# Replacements in a minibinder against FAD synthase

The target was FAD synthase from Bacillales, possibly a single domain of it.

Target sequence: MNVYSDHQLSLPHSVVSIGAFDGLHLGHQTLINKAASRAKTLGVPSVVYTFNPPPRSFFQQTQVLTSVEEKVELIKRLGIDYVVVADFNKEYASREAIAFVHELQALSPKEVWVGPNFQFGKGKQGTTEFLSHYFHVNLHPLVRCQQGKIISSTRIRLLLQKNQIEHARKLLAHPQMTP

Starting minibinder: HPFYFNRKELQGYSADELEAFLDRYEEYYEKNPEEFSEQEFQRRVEILLRMILRRFNGNYGEFDEDDYDRYFF

Every structure and effect described here was computed, not measured.

## E46N/L53V

In the binder's third helix, E46 formed a salt bridge with target R56 and hydrogen bonds to S152 and T154, while L53 rested against target R157, L158 and Q161.

Of the starting design and this mutant, the starting design was the better predicted binder. N46, shorter and uncharged, only grazed the target, and V53 reached L158 alone. Either loss could have been responsible.

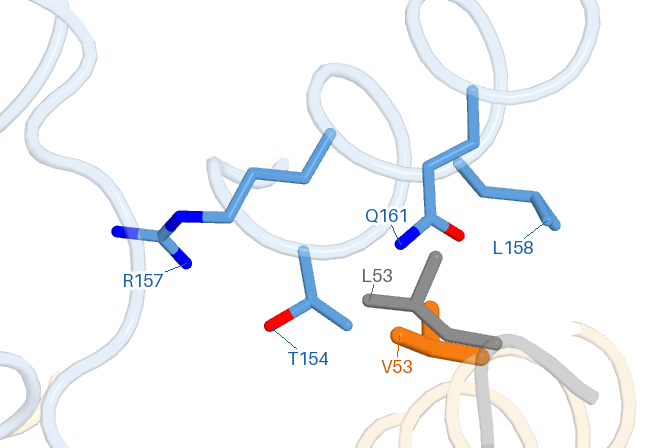
L53V beside target T154, R157, L158 and Q161, with the old side chain gray, the new one orange and target residues blue. Each close-up shows one of several predicted models, with close polar atoms joined by dashes; some don't hold up in repeat predictions, and the text doesn't count them.

## E19A/I52L/F73Y

Binder E19, in the second helix, paired with target K162. I52, in the third, touched target L158, and the terminal F73 touched target F118.

With these replacements, predicted binding weakened. A19 lost the salt bridge, L52 kept its partner, and Y73 only brushed target F118 and Q119. The missing charge pair was one plausible cause, though it was not isolated.

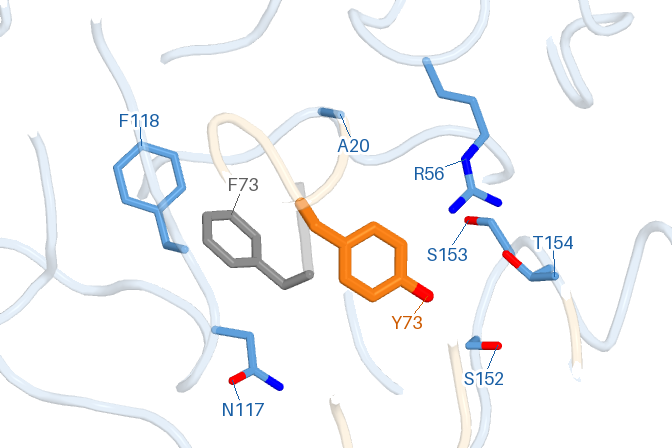
F73Y among target residues including R56, N117 and F118.

## L22I/E38D/Q42M

Binder L22, in the second helix, had no lasting contact with the target. In the third helix, E38 lay against target L142, and Q42 against L142 and I150.

The computed effect was unfavorable for binding. I22 hardly reached target R155, D38 kept L142, and M42 traded I150 for P116 and N117. Binder E26 also lost its salt bridge to target K149, but contacts were gained too, leaving no clear explanation.

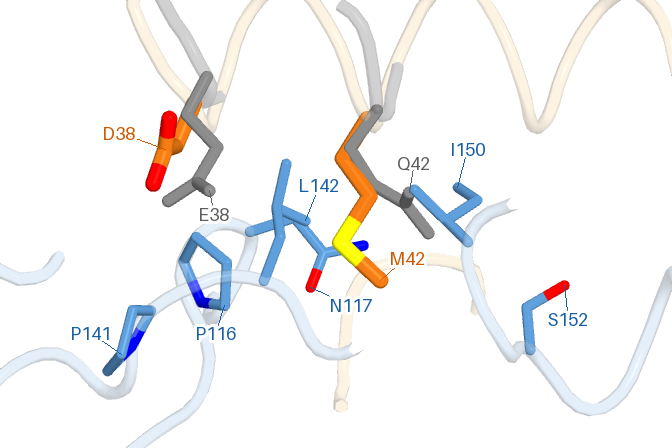
Q42M and E38D near target P116, N117, L142 and I150.

## Q42F/L53I

Binder Q42 was a polar residue lying on the target's hydrophobic L142 and I150. Binder L53 met target R157, L158 and Q161.

Owing to this pair, the modelled complex strengthened, and the mutant became the best design so far. F42 covered target L142 and I150 and added S152, while I53 touched T154, R157 and L158. An aromatic ring probably suited the greasy patch better than an amide, although the two replacements were not tested separately.

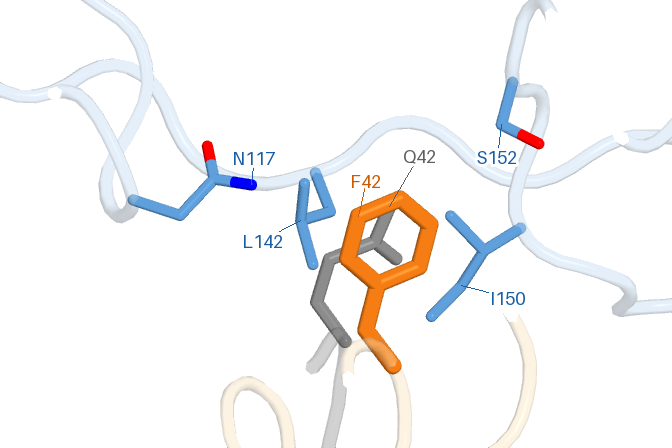
Q42F beside target N117, L142, I150 and S152.

## Y68F

Binder Y68, in the fourth helix, only grazed target R56. This replacement removed its hydroxyl group.

Neither the mutant nor the best design so far was predicted to bind better than the other. F68 made no persistent contact, suggesting that the hydroxyl had contributed little in this design.

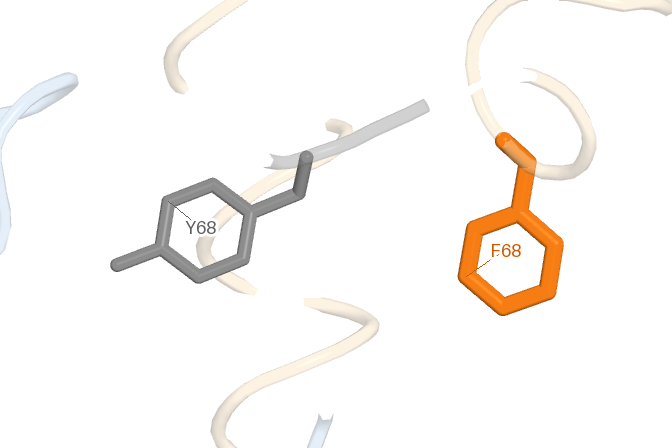
Y68F, with the old binder laid onto the new pose and no target residue close enough to draw.

## Y68L

The same binder tyrosine, at the fringe of target R56, was exchanged for a smaller, nonaromatic side chain.

With Y68L, predicted binding held steady, and the tyrosine stayed. L68 formed a hydrogen bond to target R56 through its backbone, which needs no particular side chain. The ring, too, seemed dispensable at this stage.

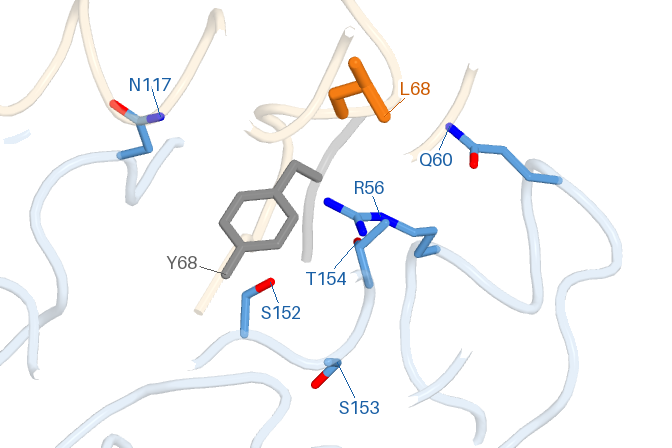
Y68L near target residues including R56, Q60 and T154.

## Y68E

Here a negative charge took the place of binder Y68 and its faint contact with target R56.

The predicted effect was neutral, and the replacement was not kept. E68 formed a salt bridge with target R56 and touched Q60, but binder E46 lost its own bridge to R56. The new pair may simply have displaced an existing one.

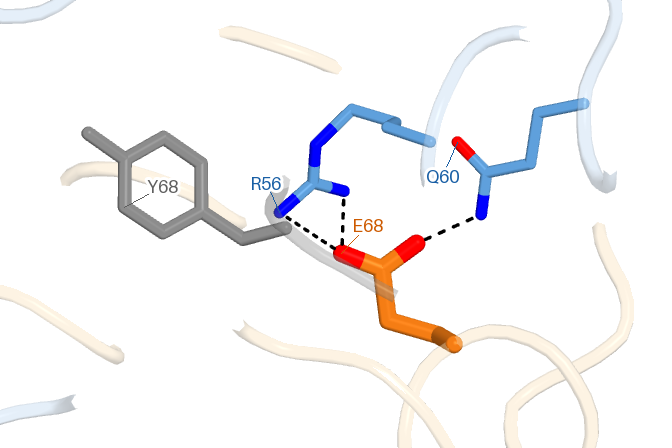
Y68E with target R56 and Q60, the old binder laid onto the new pose.

## I52D

Binder I52, in the third helix, made a hydrophobic contact with target L158.

Owing to I52D, the predicted complex weakened sharply. The binder could no longer be placed reliably, so no new contacts could be read. Leucine had preserved this contact earlier, whereas aspartate would put a charge against a nonpolar surface, probably at a high cost in shed water.

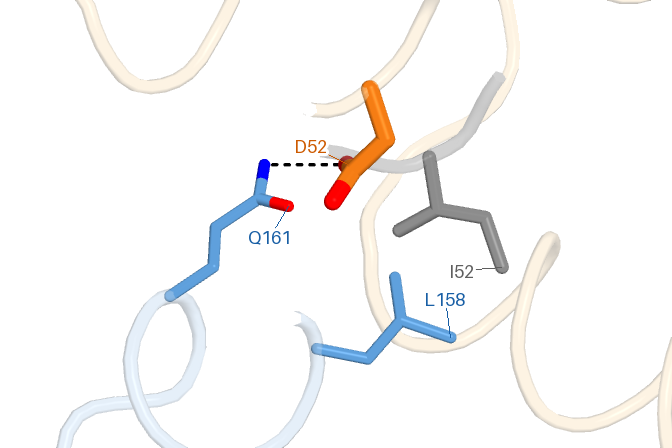
I52D beside target L158 and Q161.

## F42L/I53V/Y68F

Binder F42 covered target L142, I150 and S152, and binder I53 met T154, R157 and L158. Binder Y68 just reached target R56.

The best design so far was a far better predicted binder than this mutant. L42 lost target S152, V53 retained only L158, and F68 had no stable partner. Since Y68F alone had been neutral, the smaller side chains at 42 and 53 were the likely cause, singly or together.

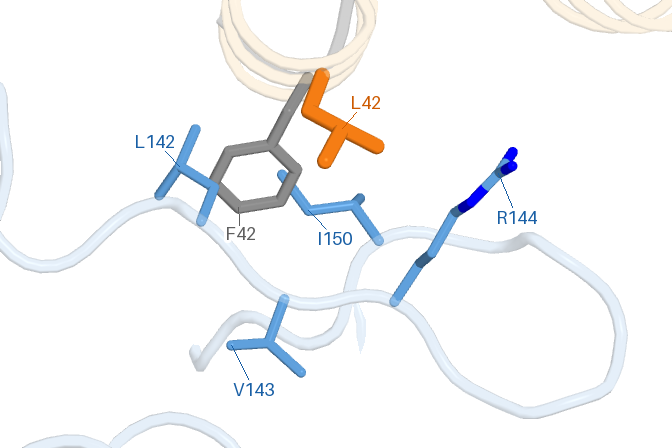
F42L near target L142, V143, R144 and I150, the old binder laid onto the new pose.

## D67S/R70Y

Binder D67, in the fourth helix, touched target F59. In the tail beyond it, R70 lay against target Q119, and their backbones shared a hydrogen bond.

With D67S/R70Y, computed binding was essentially unchanged, and neither replacement was kept. S67 let go of the target, while Y70 settled among target P55, F88, Y92 and F120. That aromatic contact may have been offset by the contacts given up.

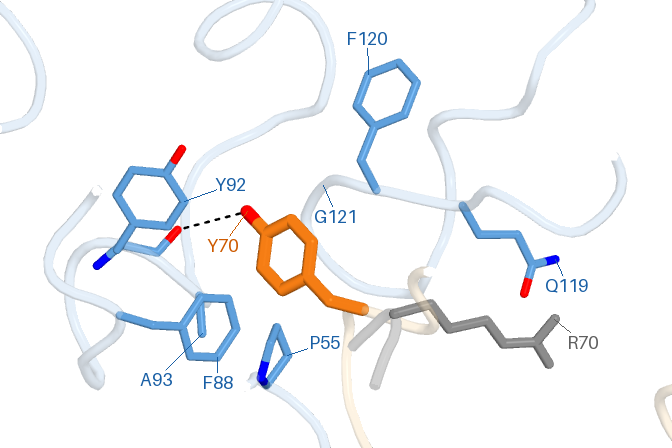
R70Y among target P55, F88, Y92 and F120, the old binder laid onto the new pose.

## E26K/Q39E/F56E

Binder E26, in the second helix, formed salt bridges with target K149 and R155. In the third helix, Q39 touched target P116, and F56 spread over L158, Q161 and K162.

The predicted effect was strongly unfavorable, and no trustworthy binding arrangement emerged. K26 would face two positive charges, and E56 would remove a large hydrophobic cover from target L158. Both were plausible causes, but neither could be separated from Q39E.

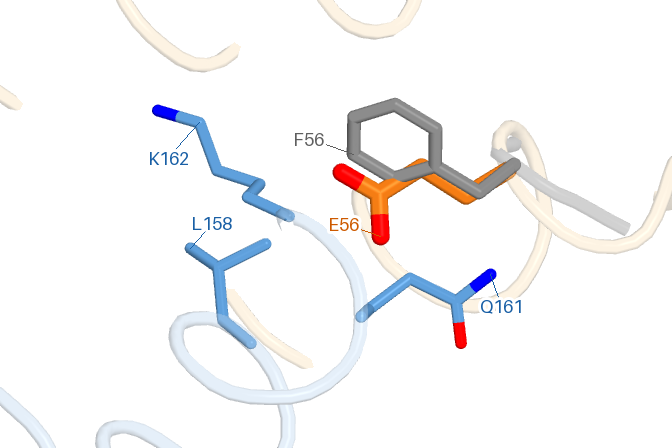
F56E beside target L158, Q161 and K162, the mutant laid onto the earlier design's pose.

## F41K/L49N/F72M

In the binder's third helix, F41 lay on target I150, and L49 on T154 and R155. In the tail, F72 skimmed target G19, F118 and Q119.

Owing to these replacements, the modelled complex became much weaker. K41 sat near the like charge of target R144, N49 kept only T154, and M72 touched R56. Repulsion and the loss of hydrophobic surface along the helix probably both counted.

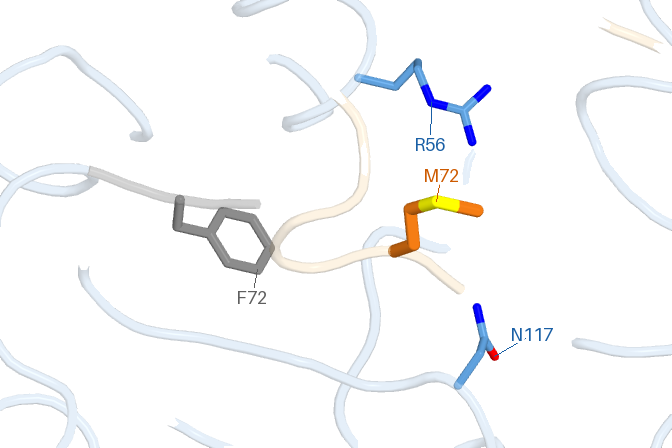
F72M near target R56 and N117, the old binder laid onto the new pose.

## D64L

Binder D64, in the loop before the fourth helix, made only marginal contact with target Q60.

Between this mutant and the best design so far, the prediction favored neither, so D64 stayed. L64 found no steady partner, and a hydrophobic side chain presumably gains little with nothing to cover.

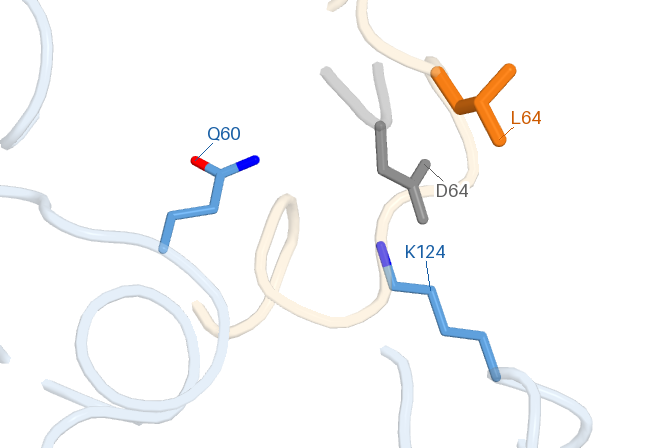
D64L with target Q60 and K124.

## R50E

Binder R50, in the third helix, formed a hydrogen bond to target Q60 but sat close to the positive charge of target R56.

With R50E, predicted binding improved, and this mutant became the best design so far. E50 formed a salt bridge with target R157. Reversing the charge likely turned repulsion into attraction on this arginine-rich surface, outweighing the lost hydrogen bond.

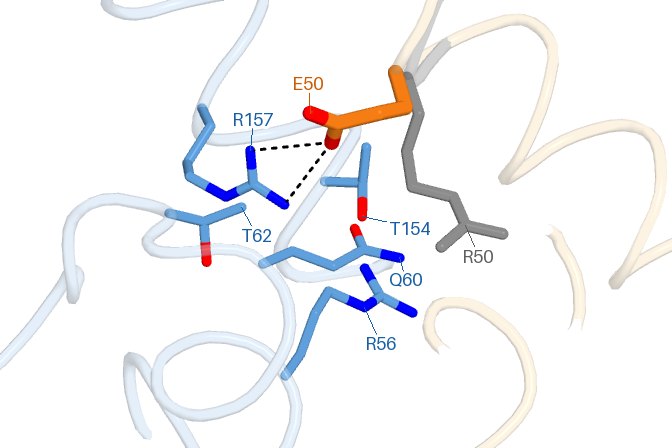
R50E among target R56, Q60, T62, T154 and R157.

## D69H/F72G/F73D

Binder D69, in the fourth helix, paired with target K124. Binder F72 grazed target F118, while F73 touched H28, L31 and G115 and made a backbone hydrogen bond with A20.

The computed effect was favorable, and all three replacements entered the best design so far. H69 scarcely touched the target, and the backbone of G72 bonded to target R56. D73 gained a salt bridge with R56 and hydrogen bonds to target H25, H28 and S153.

A carboxylate appeared to suit this polar pocket, and the flexible glycine may have helped it get there, but no replacement could be credited alone.

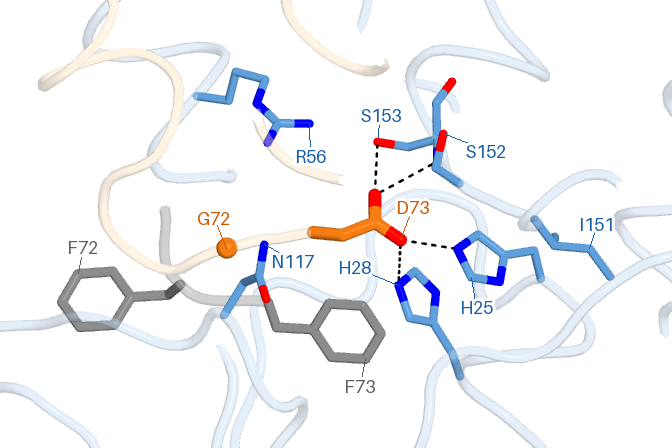
F73D and F72G among target H25, H28, R56, S152 and S153.

## E38D/F56R/R70P

Binder E38 touched target L142 and paired with R144, and binder F56 covered L158, Q161 and K162. Binder R70 lay on target F59 and formed hydrogen bonds to the backbone of A93 and G121.

Owing to this combination, the predicted complex weakened. D38 lost the salt bridge, the binder's new R56 lost target L158, and P70 touched P55 and F59 without the hydrogen bonds. Any of these losses could have mattered.

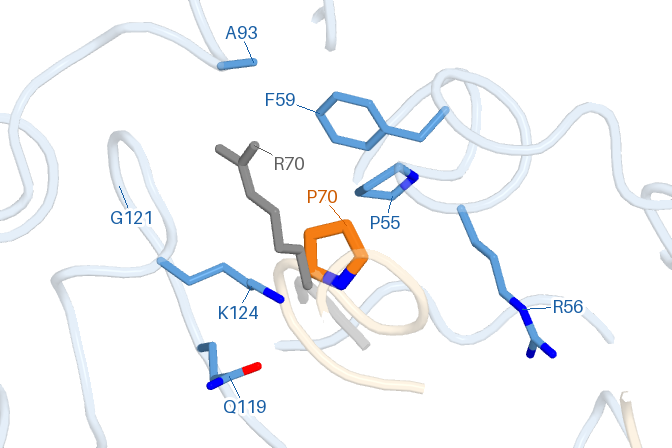
R70P near target P55, F59, A93 and G121.

## Q39F/R70P

Binder Q39 rested on target P116 and N117, while binder R70 touched F59 and bonded to the backbone of A93 and G121.

Of the two designs, the best design so far was expected to bind better. F39 kept the same partners, and P70 again lacked the hydrogen bonds, which proline cannot donate. Binder D66 also lost its salt bridge to target K124. Proline was the suspect shared with the previous mutant, though it was never tested alone.

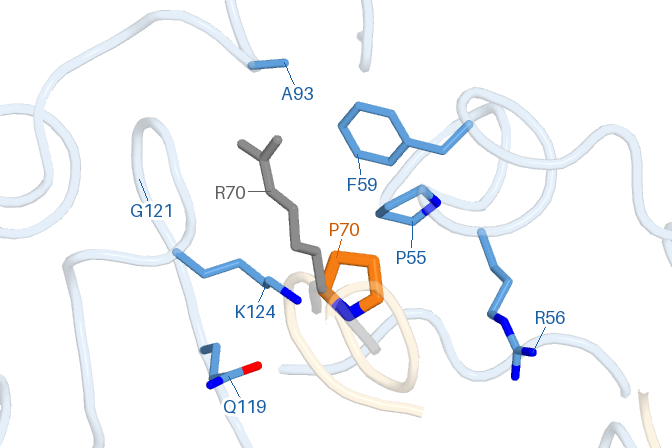
R70P with target residues including F59, A93, G121 and K124.

## Q39M/R54D/D64N

Binder Q39 touched target P116 and N117. Binder R54, in the third helix, formed a hydrogen bond to target Q60, as did the backbone of D64.

With these replacements, modelled binding weakened. M39 and N64 preserved their contacts, but D54 had none, and binder G72 lost its bond to target R56. Losing R54 may have been the cause, a caution against assuming that every added acid suits this basic surface.

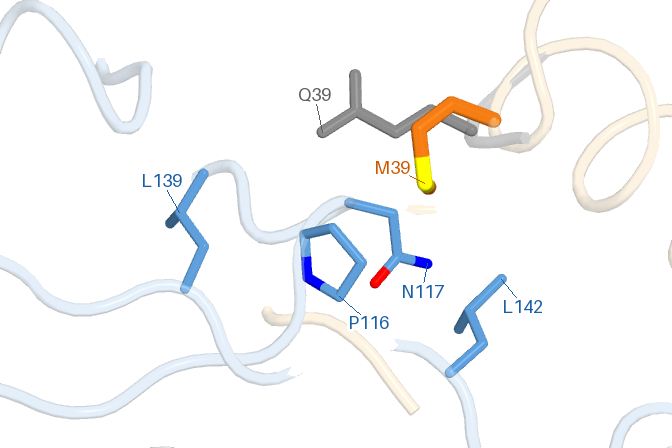
Q39M beside target P116, N117, L139 and L142.

## The final design and what the target favors

The best design overall carried Q42F/R50E/L53I/D69H/F72G/F73D and was predicted to bind far better than the starting design, with a confidently modelled interface.

Final sequence: HPFYFNRKELQGYSADELEAFLDRYEEYYEKNPEEFSEQEFFRRVEILLEMIIRRFNGNYGEFDEDDYHRYGD

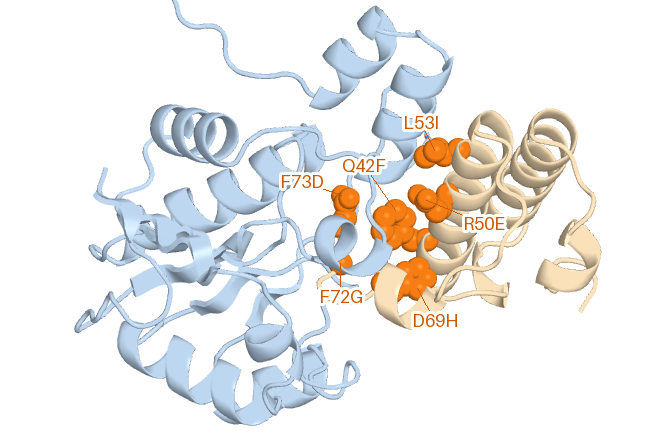
The final complex, with the target pale blue, the binder pale orange and side chains that differ from the start as orange spheres.

The predictions favored a hydrophobic face on the binder's third helix. F41 and F42 covered the target patch around L142 and I150, while L49, I52, I53 and F56 lined the target helix from T154 to K162. Only position 52 was probed alone, and it strongly preferred isoleucine to aspartate.

Around that face, the predictions favored acids aimed at the target's basic residues: binder E19 at K162, E26 at K149 and R155, E38 at R144, E46 at R56, and E50 at R157. The evidence was cleanest for E50.

In the binder's tail, the favored design placed Y71 in the target's aromatic cluster of F51, F59, F88, F118 and F120, with a glycine and a terminal aspartate reaching toward H25, H28, R56 and S153. Binder positions 64 and 68 tolerated varied side chains, although Y68 gained hydrogen bonds only after it was tested.

The predictions argued against charges on the hydrophobic face and positive residues opposite the target's arginines and lysines. Less certainly, since these came in combinations, they also disfavored smaller side chains at binder positions 42 and 53, shortening E38 or E46, removing R54, and proline at 70.